# A nanobody against the putative HNH nuclease YajD

The surface covered by this nanobody was a largely helical patch on YajD, a putative HNH nuclease from Brochothrix thermosphacta. It offered two adjacent leucines for packing, neighbouring amides for hydrogen bonding, and a loop glutamate for pairing with positive charge.

Target sequence: MVMFMINRITIEHNKVVKEKTNEQKRSEYYKSYNKYRNETASEYVKFYKSQKWVNMRAFVMAQNNWICQHCLLNEHVVHADVVDHIVPSRVDWSKRLELTNLQSLCDSCHKVKTLEDKKKYGL

Starting nanobody: QLQLVESGGGLVQAGGSMRLSCAASGFSGYYVMGWHRQAPGKQRELVAKIHNGITLYDDSVKGRFTISRDNTKNTVYLQMNSLKVEDTAVYYCAAYLFVERKLYKYWGQGTQVTVSS

Folding the sequences together gives this model.
């Protein structure tokens, strides 16, 4: 889960308002920042729950016979657990439904690929 | 009858390019295609594999060779650029057929690629 637990400071709006304490200003900053992060996470969650994604995931799994493509290329027949974005959706949102950007992976290969993505993209 | 037929080999000068083709016939269902090569006195080694757009390359050819596949023609291609004398080998087309959760390998007859200095 992408969490915002490391920062709870809200950003206060730039209008002329009544004076606020430093504690109030920090609290409002944290609330605003957390709302922004929650809304971003909600859109991400909405996509992965969407019918478009469900249908695309099912198509990719069927196209690959429910086999992990990385294992298959290494001559091992292993059940696929996920449909993975080759370029992560966090890196390039526009490719989230591109068939050429999707692959079927087992959990082990997905973990390896995720670590490689962190190095490659600074995630 | 399952058959793999390679074409496109020959003589080329170092730094040059060559494209290999391999047509598969008699294959149905789920299968991976790829290329291996065998230099004189050496063991056959992987060059590249492809399945549904996902590729695997040997490190020695990354950036110089490109594998592609046309599923409507059941044909796999190997575009070889920046060829080196050490790329000289017999290149074998391979198909990996998935049947009952097992992977069976099939080989073509091979095509000679000779890179002259």
């Amino acid at each position: 889960m992408v969490m915002f637990m490391i920062n709870r400071i809200t950003i206060e709006h730039n209008k002329v308002v009544k004076e606020k304490t430093n504690e109030q200003k920090r609290s409002e900053y944290y609330k605003s920042y957390n709302k922004y992060r929650n809304e971003t996470a909600s859109e991400y969650v909405k996509f992965y729950k969407s019918q478009k994604w469900v249908n695309m995931r099912a198509f990719v799994m069927a196209q690959n016979n429910w086999i992990c493509q990385h294992c298959l290329l290494n001559e091992h027949v292993v059940h696929a657990d996920v449909v993975d974005h080759i370029v992560p959706s966090r890196v390039d949102w526009s490719k989230r439904l591109e068939l050429t950007n999707l692959q079927s992976l087992c959990d082990s290969c997905h973990k390896v690929k995720t670590l490689e993505d962190k190095k490659k993209y600074g995630l | 009858q399952l058959q793999l037929v390679e074409s496109g080999g020959g003589l080329v000068q170092a730094g040059g390019s060559m494209r290999l083709s391999c047509a598969a016939s008699g294959f149905s269902g789920y299968y991976v295609m790829g290329w291996h090569r065998q230099a004189p006195g050496k063991q056959r080694e992987l060059v590249a594999k492809i399945h549904n757009g996902i590729t695997l390359y040997d490190d020695s050819v990354k950036g110089r060779f490109t594998i592609s596949r046309d599923n409507t023609k059941n044909t796999v291609y190997l575009q070889m650029n920046s060829l080196k004398v050490e790329d000289t080998a017999v290149y074998y087309c391979a198909a990996y057929l998935f049947v009952e959760r097992k992977l069976y390998k099939y080989w073509g007859q091979g095509t000679q690629v000779t890179v002259s200095s």

All structures and binding outcomes here were computed predictions, not experimental measurements.

In the starting model, the binder's Tyr30, Val32, His51 and Leu103 gathered around target Leu72, while its Lys49, Ile54 and Leu56 covered target Leu73. Binder Tyr30, His51 and Asn52 hydrogen-bonded to target Asn64, and binder Lys49 and Lys105 formed salt bridges with target Glu75.

Each trial mutated the reference, meaning the best binder so far, initially the starting nanobody. Mutations were carried forward only when the variant improved on it.

## Trial 1: Tyr30Phe, Ile54Val, Leu56Lys, Tyr96Arg

Introduced into the reference, these mutations severely impaired predicted binding. No reliable complex emerged, so new contacts could not be read. The binder lost the hydroxyl of Tyr30, possibly its link to the target's Asn64 backbone, and gained a charge where Leu56 had touched target Leu73.

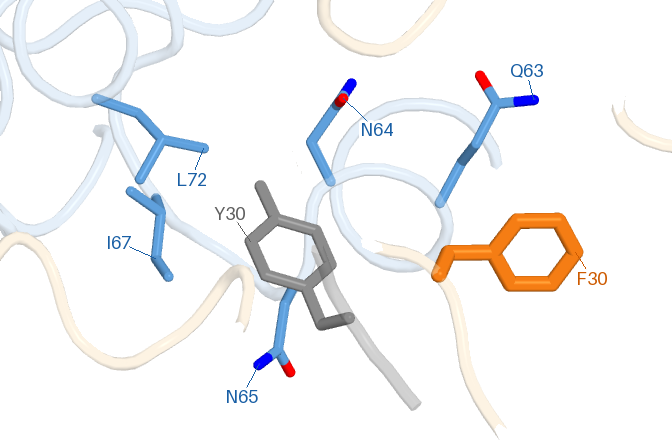
Tyr30Phe overlaid on the reference pose near target Asn64 and Leu72, with the old side chain gray, the new one orange and target residues blue. These views use one predicted model apiece and draw its polar contacts as dashes; a bond that most other predictions lack is treated as absent in the text.

## Trial 2: Tyr30His, Leu56Asp, Phe98Ile, Arg101Leu

This set seemed to hurt badly in the prediction, leaving the binder's placement uncertain. Aspartate was plausibly a poor substitute for leucine against the nonpolar target Leu73, though its effect was not isolated.

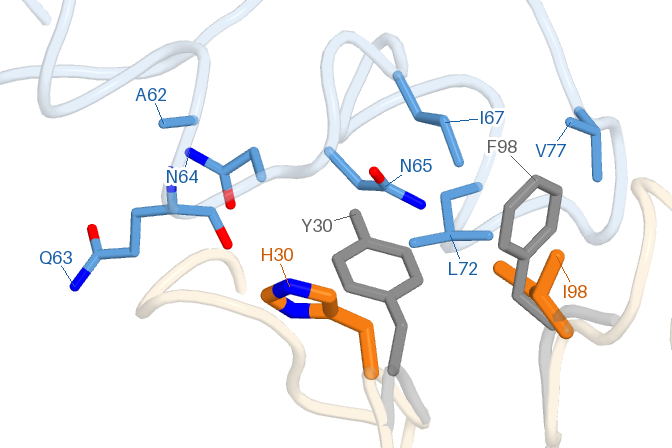
Tyr30His and Phe98Ile overlaid on the reference pose near target Asn64, Ile67 and Val77.

## Trial 3: Asn52Leu, Thr55Ile

With this pair, predicted binding went down sharply, and no dependable pose remained. Binder Thr55 had only grazed target Leu73, whereas Asn52 had hydrogen-bonded to target Asn64. A bulky nonpolar leucine may have suited that polar edge poorly.

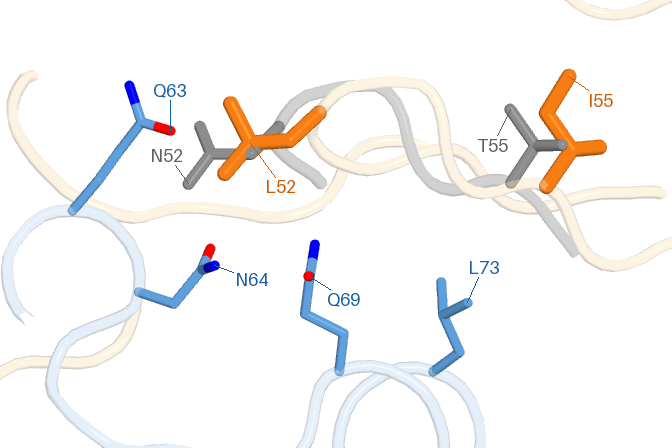
Asn52Leu and Thr55Ile beside target Asn64, Gln69 and Leu73.

## Trial 4: His51Phe, Thr55Tyr, Phe98Tyr, Leu103Gln

Modelled affinity decreased greatly after these mutations. The new contacts were unresolved, but a phenylalanine side chain could not reproduce the hydrogen bond from binder His51 to target Asn64, one possible cost among several.

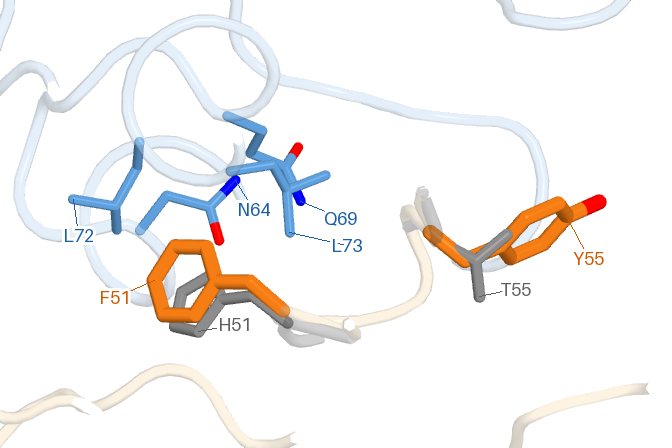
His51Phe and Thr55Tyr beside target Asn64, Leu72 and Leu73.

## Trial 5: Leu103Ile, Lys105Arg

Swapped into the reference, this pair left predicted binding about the same and was not kept. Binder Arg105 preserved the salt bridge to target Glu75, while Ile103 still touched that glutamate and exchanged target Leu72 for Val77. Elsewhere, binder His51 lost its contacts with target Asn64 and Leu72, suggesting that these were dispensable in this setting.

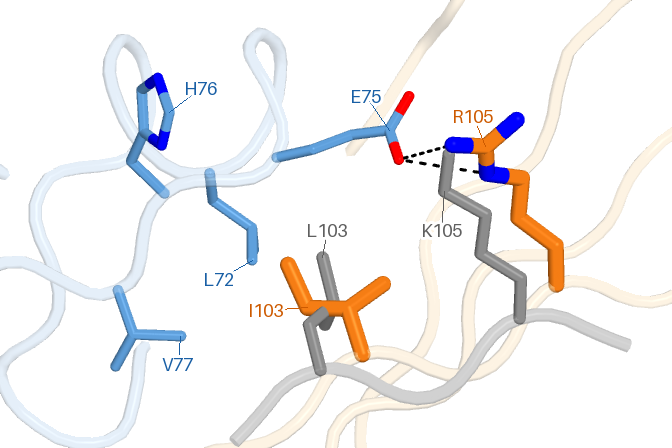
Leu103Ile and Lys105Arg beside target Leu72, Glu75 and Val77.

## Trial 6: Val32Leu, Leu103Tyr

These two enlargements appeared to hurt computed binding. Both new side chains still lay against target Leu72, and binder Tyr103 also met target Glu75, but binder Tyr96 lost its contact with that glutamate. Crowding was a possible cause.

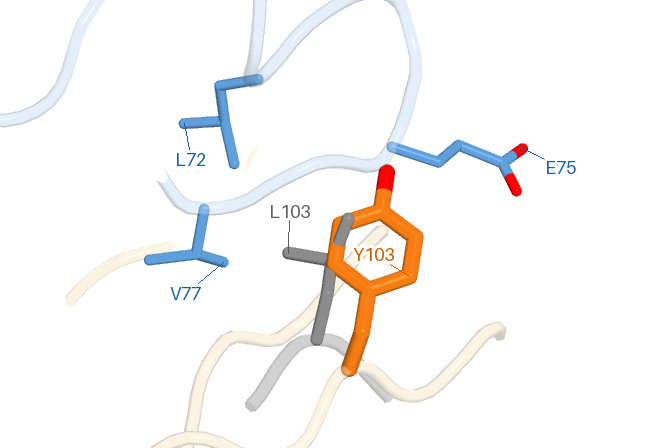
Leu103Tyr beside target Leu72, Glu75 and Val77.

## Trial 7: Ile54Phe, Phe98Tyr

Here predicted binding went down steeply. Binder Ile54 had rested on target Leu73, Ile86 and Gln103, and binder Phe98 on target Ile67 and Val77. The larger replacements may not have fitted the loops as they then stood, but there was no trustworthy pose to check.

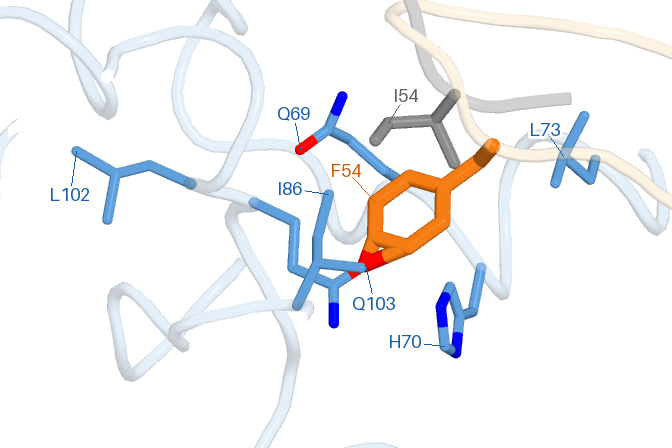
Ile54Phe beside target Leu73, Ile86 and Gln103.

## Trial 8: Ile50Tyr, Leu56Thr

Expected affinity decreased relative to the reference, and the docking became uncertain. Threonine offered less nonpolar surface to target Leu73 than binder Leu56 had. Binder Ile50 had scarcely reached the target, so any effect of tyrosine there may have come through the shape of CDR2.

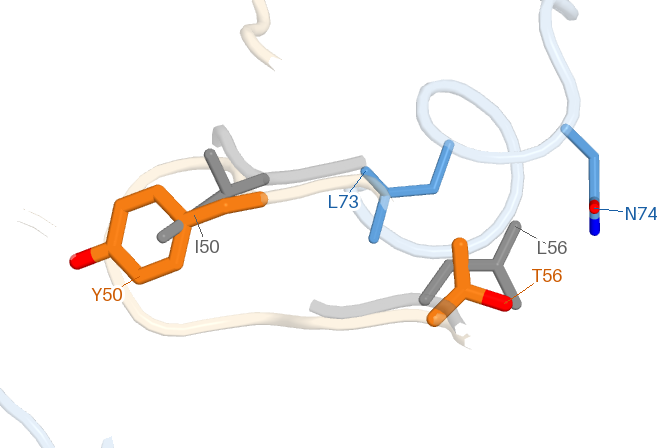
Leu56Thr and Ile50Tyr beside target Leu73 and Asn74.

## Trial 9: Tyr30Asp, His51Ala

Placed in the reference, these mutations greatly weakened predicted binding. Both original residues had hydrogen-bonded to target Asn64 and leaned on target Leu72. Removing them together probably undermined that side of the interface, although the variant could not be placed reliably.

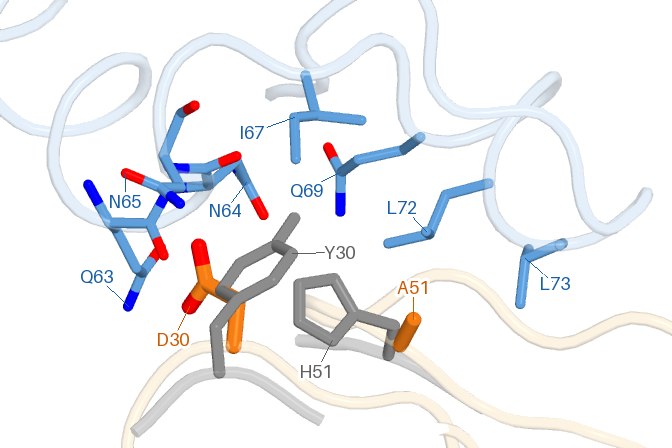
Tyr30Asp and His51Ala overlaid on the reference pose near target Asn64 and Leu72.

## Trial 10: Val32Tyr, Lys49His, Leu56Ile, Lys105Arg

This combination seemed very damaging in the model and gave no convincing complex. Binder Lys49 had reached both the backbone of target Leu73 and the carboxylate of target Glu75. Histidine, shorter and mostly neutral, was unlikely to do both.

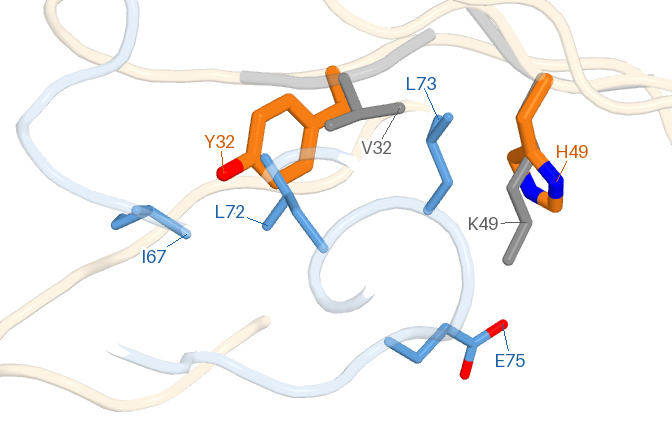
Val32Tyr and Lys49His overlaid on the reference pose near target Leu72, Leu73 and Glu75.

## Trial 11: Tyr30Leu, His51Trp, Leu56Glu, Tyr96Arg

With these mutations, computed binding fell heavily and the pose was undetermined. Candidate causes included the bulk of tryptophan beside target Leu72 and the charge of glutamate beside target Leu73.

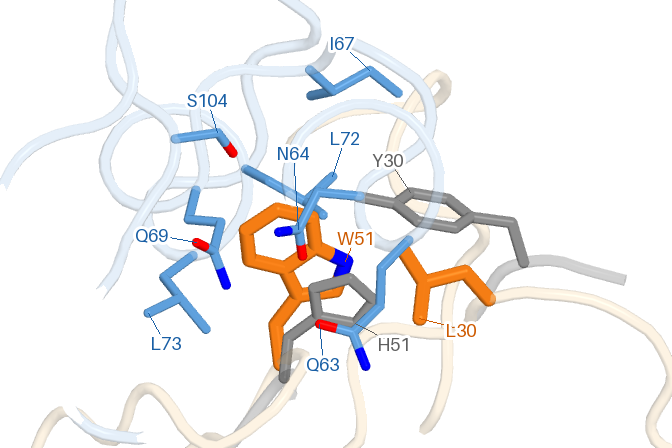
Tyr30Leu and His51Trp overlaid on the reference pose near target Asn64, Gln69 and Leu72.

## Trial 12: Tyr30Val, Val32Asp, Ile54Leu, Lys105Ser

Predicted affinity dropped far below that of the reference. No pose was credible, but serine could not replace the salt bridge to target Glu75, and aspartate put a charge where binder Val32 had touched target Leu72.

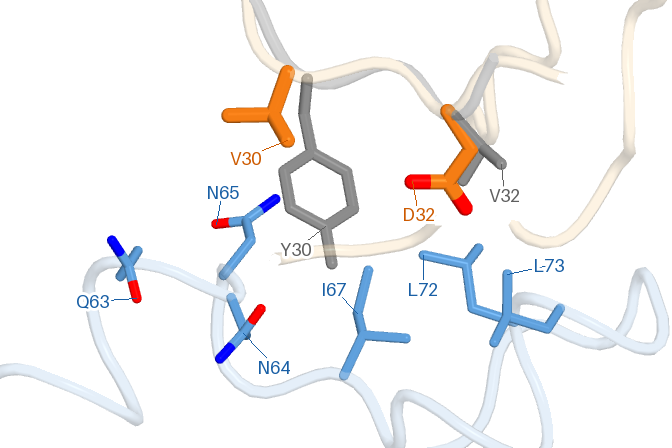
Tyr30Val and Val32Asp overlaid on the reference pose near target Asn64, Leu72 and Leu73.

## Trial 13: Ile50Val, Phe98Ser, Arg101Lys, Lys105Asn

These mutations appeared to hurt modelled binding and left the geometry in doubt. Binder Ile50 and Arg101 had been peripheral. The likelier costs were losing the Phe98 ring against target Ile67 and Val77, and the Lys105 charge beside target Glu75.

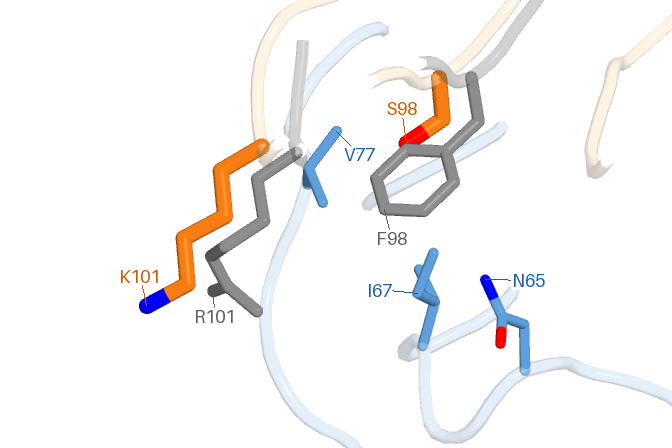
Phe98Ser and Arg101Lys beside target Asn65, Ile67 and Val77.

## Trial 14: Ile54Leu, Leu103Arg

For this pair, predicted binding went down drastically, with no secure placement. Arginine might have seemed a natural partner for target Glu75, but binder Leu103 had also covered target Leu72, where a charge may have been unwelcome. The altered branching at binder position 54 could also have contributed.

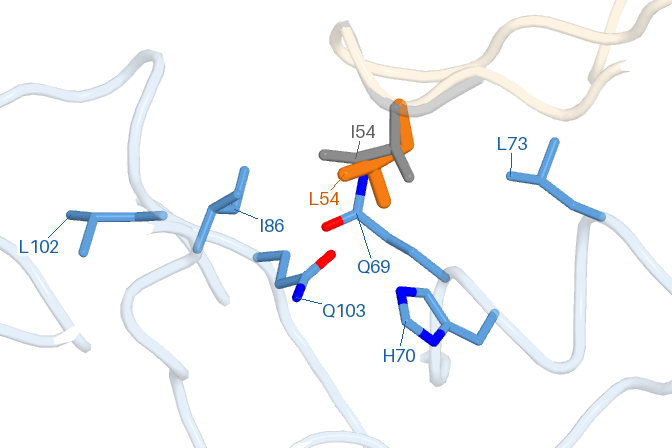
Ile54Leu overlaid on the reference pose near target Leu73, Ile86 and Gln103.

## Trial 15: Tyr30Asp, Leu56Tyr, Tyr96Gln, Leu103Tyr

Computed affinity decreased severely following these mutations. They altered the binder's partners for target Asn64, Leu72, Leu73 and Glu75 at once, and without a reliable complex the loss could not be apportioned.

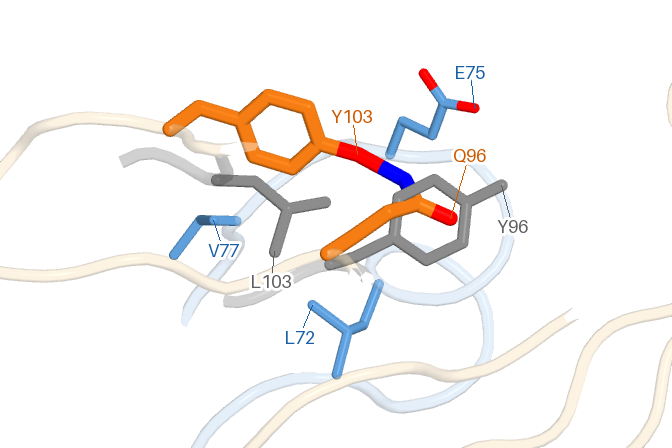
Leu103Tyr and Tyr96Gln overlaid on the reference pose near target Leu72, Glu75 and Val77.

## Trial 16: Tyr30Phe, Phe98Asn, Leu103Ile, Lys105Ile

Built into the reference, this set strongly impaired predicted binding and left the pose unsettled. It put an amide by the nonpolar target Ile67 and Val77 and a hydrocarbon by the charged target Glu75, both plausible mismatches.

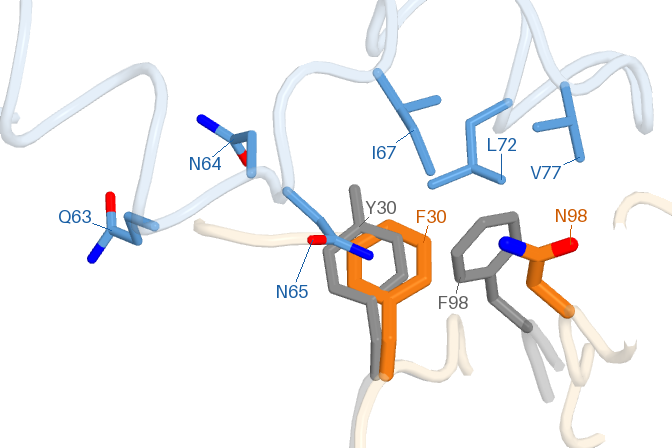
Tyr30Phe and Phe98Asn overlaid on the reference pose near target Asn64, Ile67 and Val77.

## Trial 17: Tyr30Asn, Phe98Ile

This pair seemed to help predicted binding, and the variant became the reference. Binder Tyr30 had bonded to the target's Asn64 backbone and spread over its Asn64, Asn65, Ile67 and Leu72. The compact Asn30 instead bonded to the backbone of target Gln63. Binder Ile98 kept the contact with target Ile67 and traded Val77 for Leu72, perhaps covering some of the surface that the tyrosine had vacated.

Binder His51 also moved its hydrogen bond from target Asn64 to Gln69, while resting against Asn64. Neither mutation could be credited alone, and Phe98Ile had already appeared in the unsuccessful trial 2.

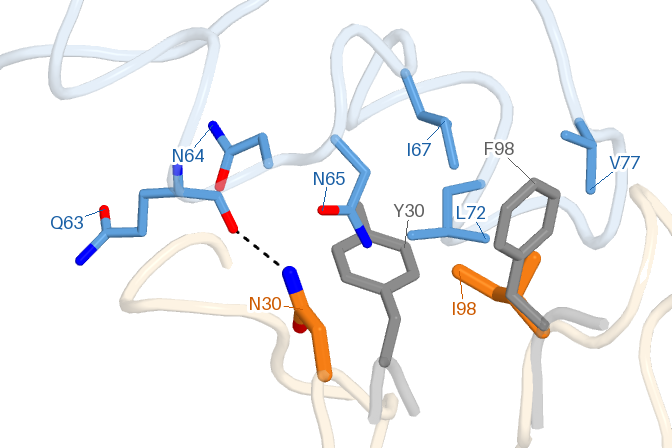
Tyr30Asn and Phe98Ile beside target Gln63, Asn64, Ile67 and Leu72.

## Trial 18: His51Asn, Asn52Gly, Ile54Phe, Ile98Tyr

With these mutations, predicted binding went up greatly, and all four joined Asn30 in the new reference. The pose shifted. Binder His51 had contacted target Asn64, Gln69 and Leu72; Asn51 hydrogen-bonded to both the backbone and side chain of target Gln69 and lay against target Leu73. Binder Gly52 gave up the asparagine's bonds to target Gln63 and Asn64 and made only glancing contact.

Where binder Ile54 had touched target Gln69, Leu73 and Gln103, Phe54 reached target His70, Gln103, Leu105 and Lys113, whose ring and aliphatic portions could suit an aromatic partner. Binder Tyr98 kept target Ile67 and exchanged Leu72 for Val77. Binder Asn30 gained hydrogen bonds to the target backbone at Asn64 and Ile67, while binder Leu56 came away from target Leu73.

Phe54 and Tyr98 had fared very badly together in trial 7, so their value apparently depended on binder positions 30, 51 and 52. Glycine may have let CDR2 bend to seat the ring, but no variant isolated that effect.

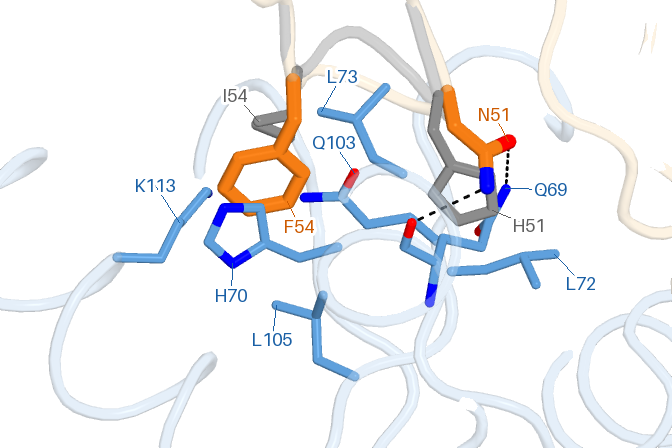
Ile54Phe and His51Asn near target Gln69, His70, Leu105 and Lys113, with the old binder overlaid on the new pose.

## Trial 19: Gly52Ala, Gly53Val, Tyr98Arg, Leu103Ile

Modelled affinity decreased sharply against the new reference, and the mutations were discarded. The variant had no dependable pose. Binder Gly53 had hydrogen-bonded through its backbone to target Gln103, and adding side chains to both glycines may have prevented that close approach. Arginine was also a doubtful replacement for tyrosine against target Ile67 and Val77.

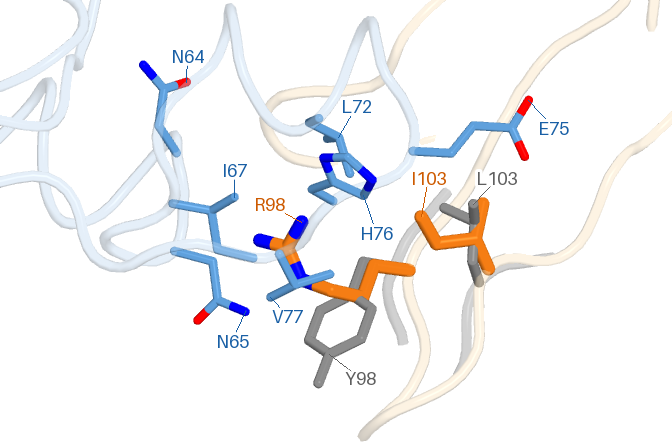
Tyr98Arg and Leu103Ile overlaid on the reference pose near target Ile67, Glu75 and Val77.

## The final design and what the target favored

The best design was that of trial 18, carrying Tyr30Asn, His51Asn, Asn52Gly, Ile54Phe and Phe98Tyr relative to the start. It was predicted to bind far better than the starting nanobody, with a confidently modelled interface.

Final nanobody: QLQLVESGGGLVQAGGSMRLSCAASGFSGNYVMGWHRQAPGKQRELVAKINGGFTLYDDSVKGRFTISRDNTKNTVYLQMNSLKVEDTAVYYCAAYLYVERKLYKYWGQGTQVTVSS

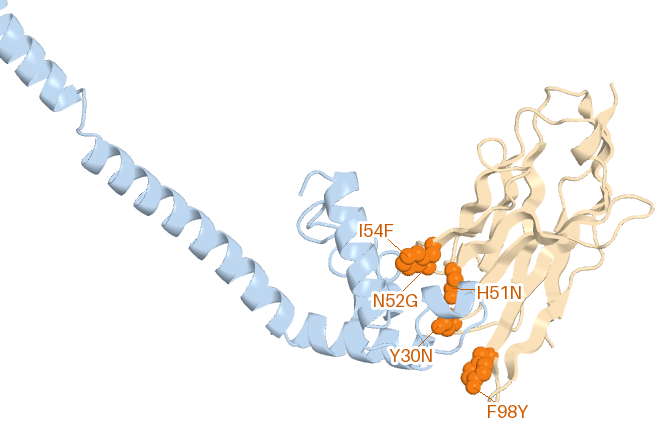
The final complex, with the target pale blue, the binder pale orange and side chains that differ from the start as orange spheres.

Along the target's polar edge, the predictions favored compact, neutral hydrogen-bonding residues: binder Asn30 against the backbone of target Asn64 and Ile67, and binder Asn51 against target Gln69. With these came glycines at binder positions 52 and 53, close to target Gln103, and a phenylalanine at 54 reaching target His70, Leu105 and Lys113. Binder position 98 suited a sizeable, largely nonpolar side chain over target Ile67. These features were favored as a combination, since the two aromatic mutations by themselves were strongly disfavored.

The best model also retained binder Val32 on the target's leucine pair, Lys49 and Lys105 paired with target Glu75, and binder Tyr96 and Leu103 against that same glutamate. Arginine at binder position 105 with isoleucine at 103 was tolerated in the starting background.

Because every trial combined mutations, the things to avoid remained inferences. The predictions went against variants that removed positive charge near target Glu75, enlarged or charged binder position 32, put small polar or charged residues at 98, or added side chains to the CDR2 glycine pair.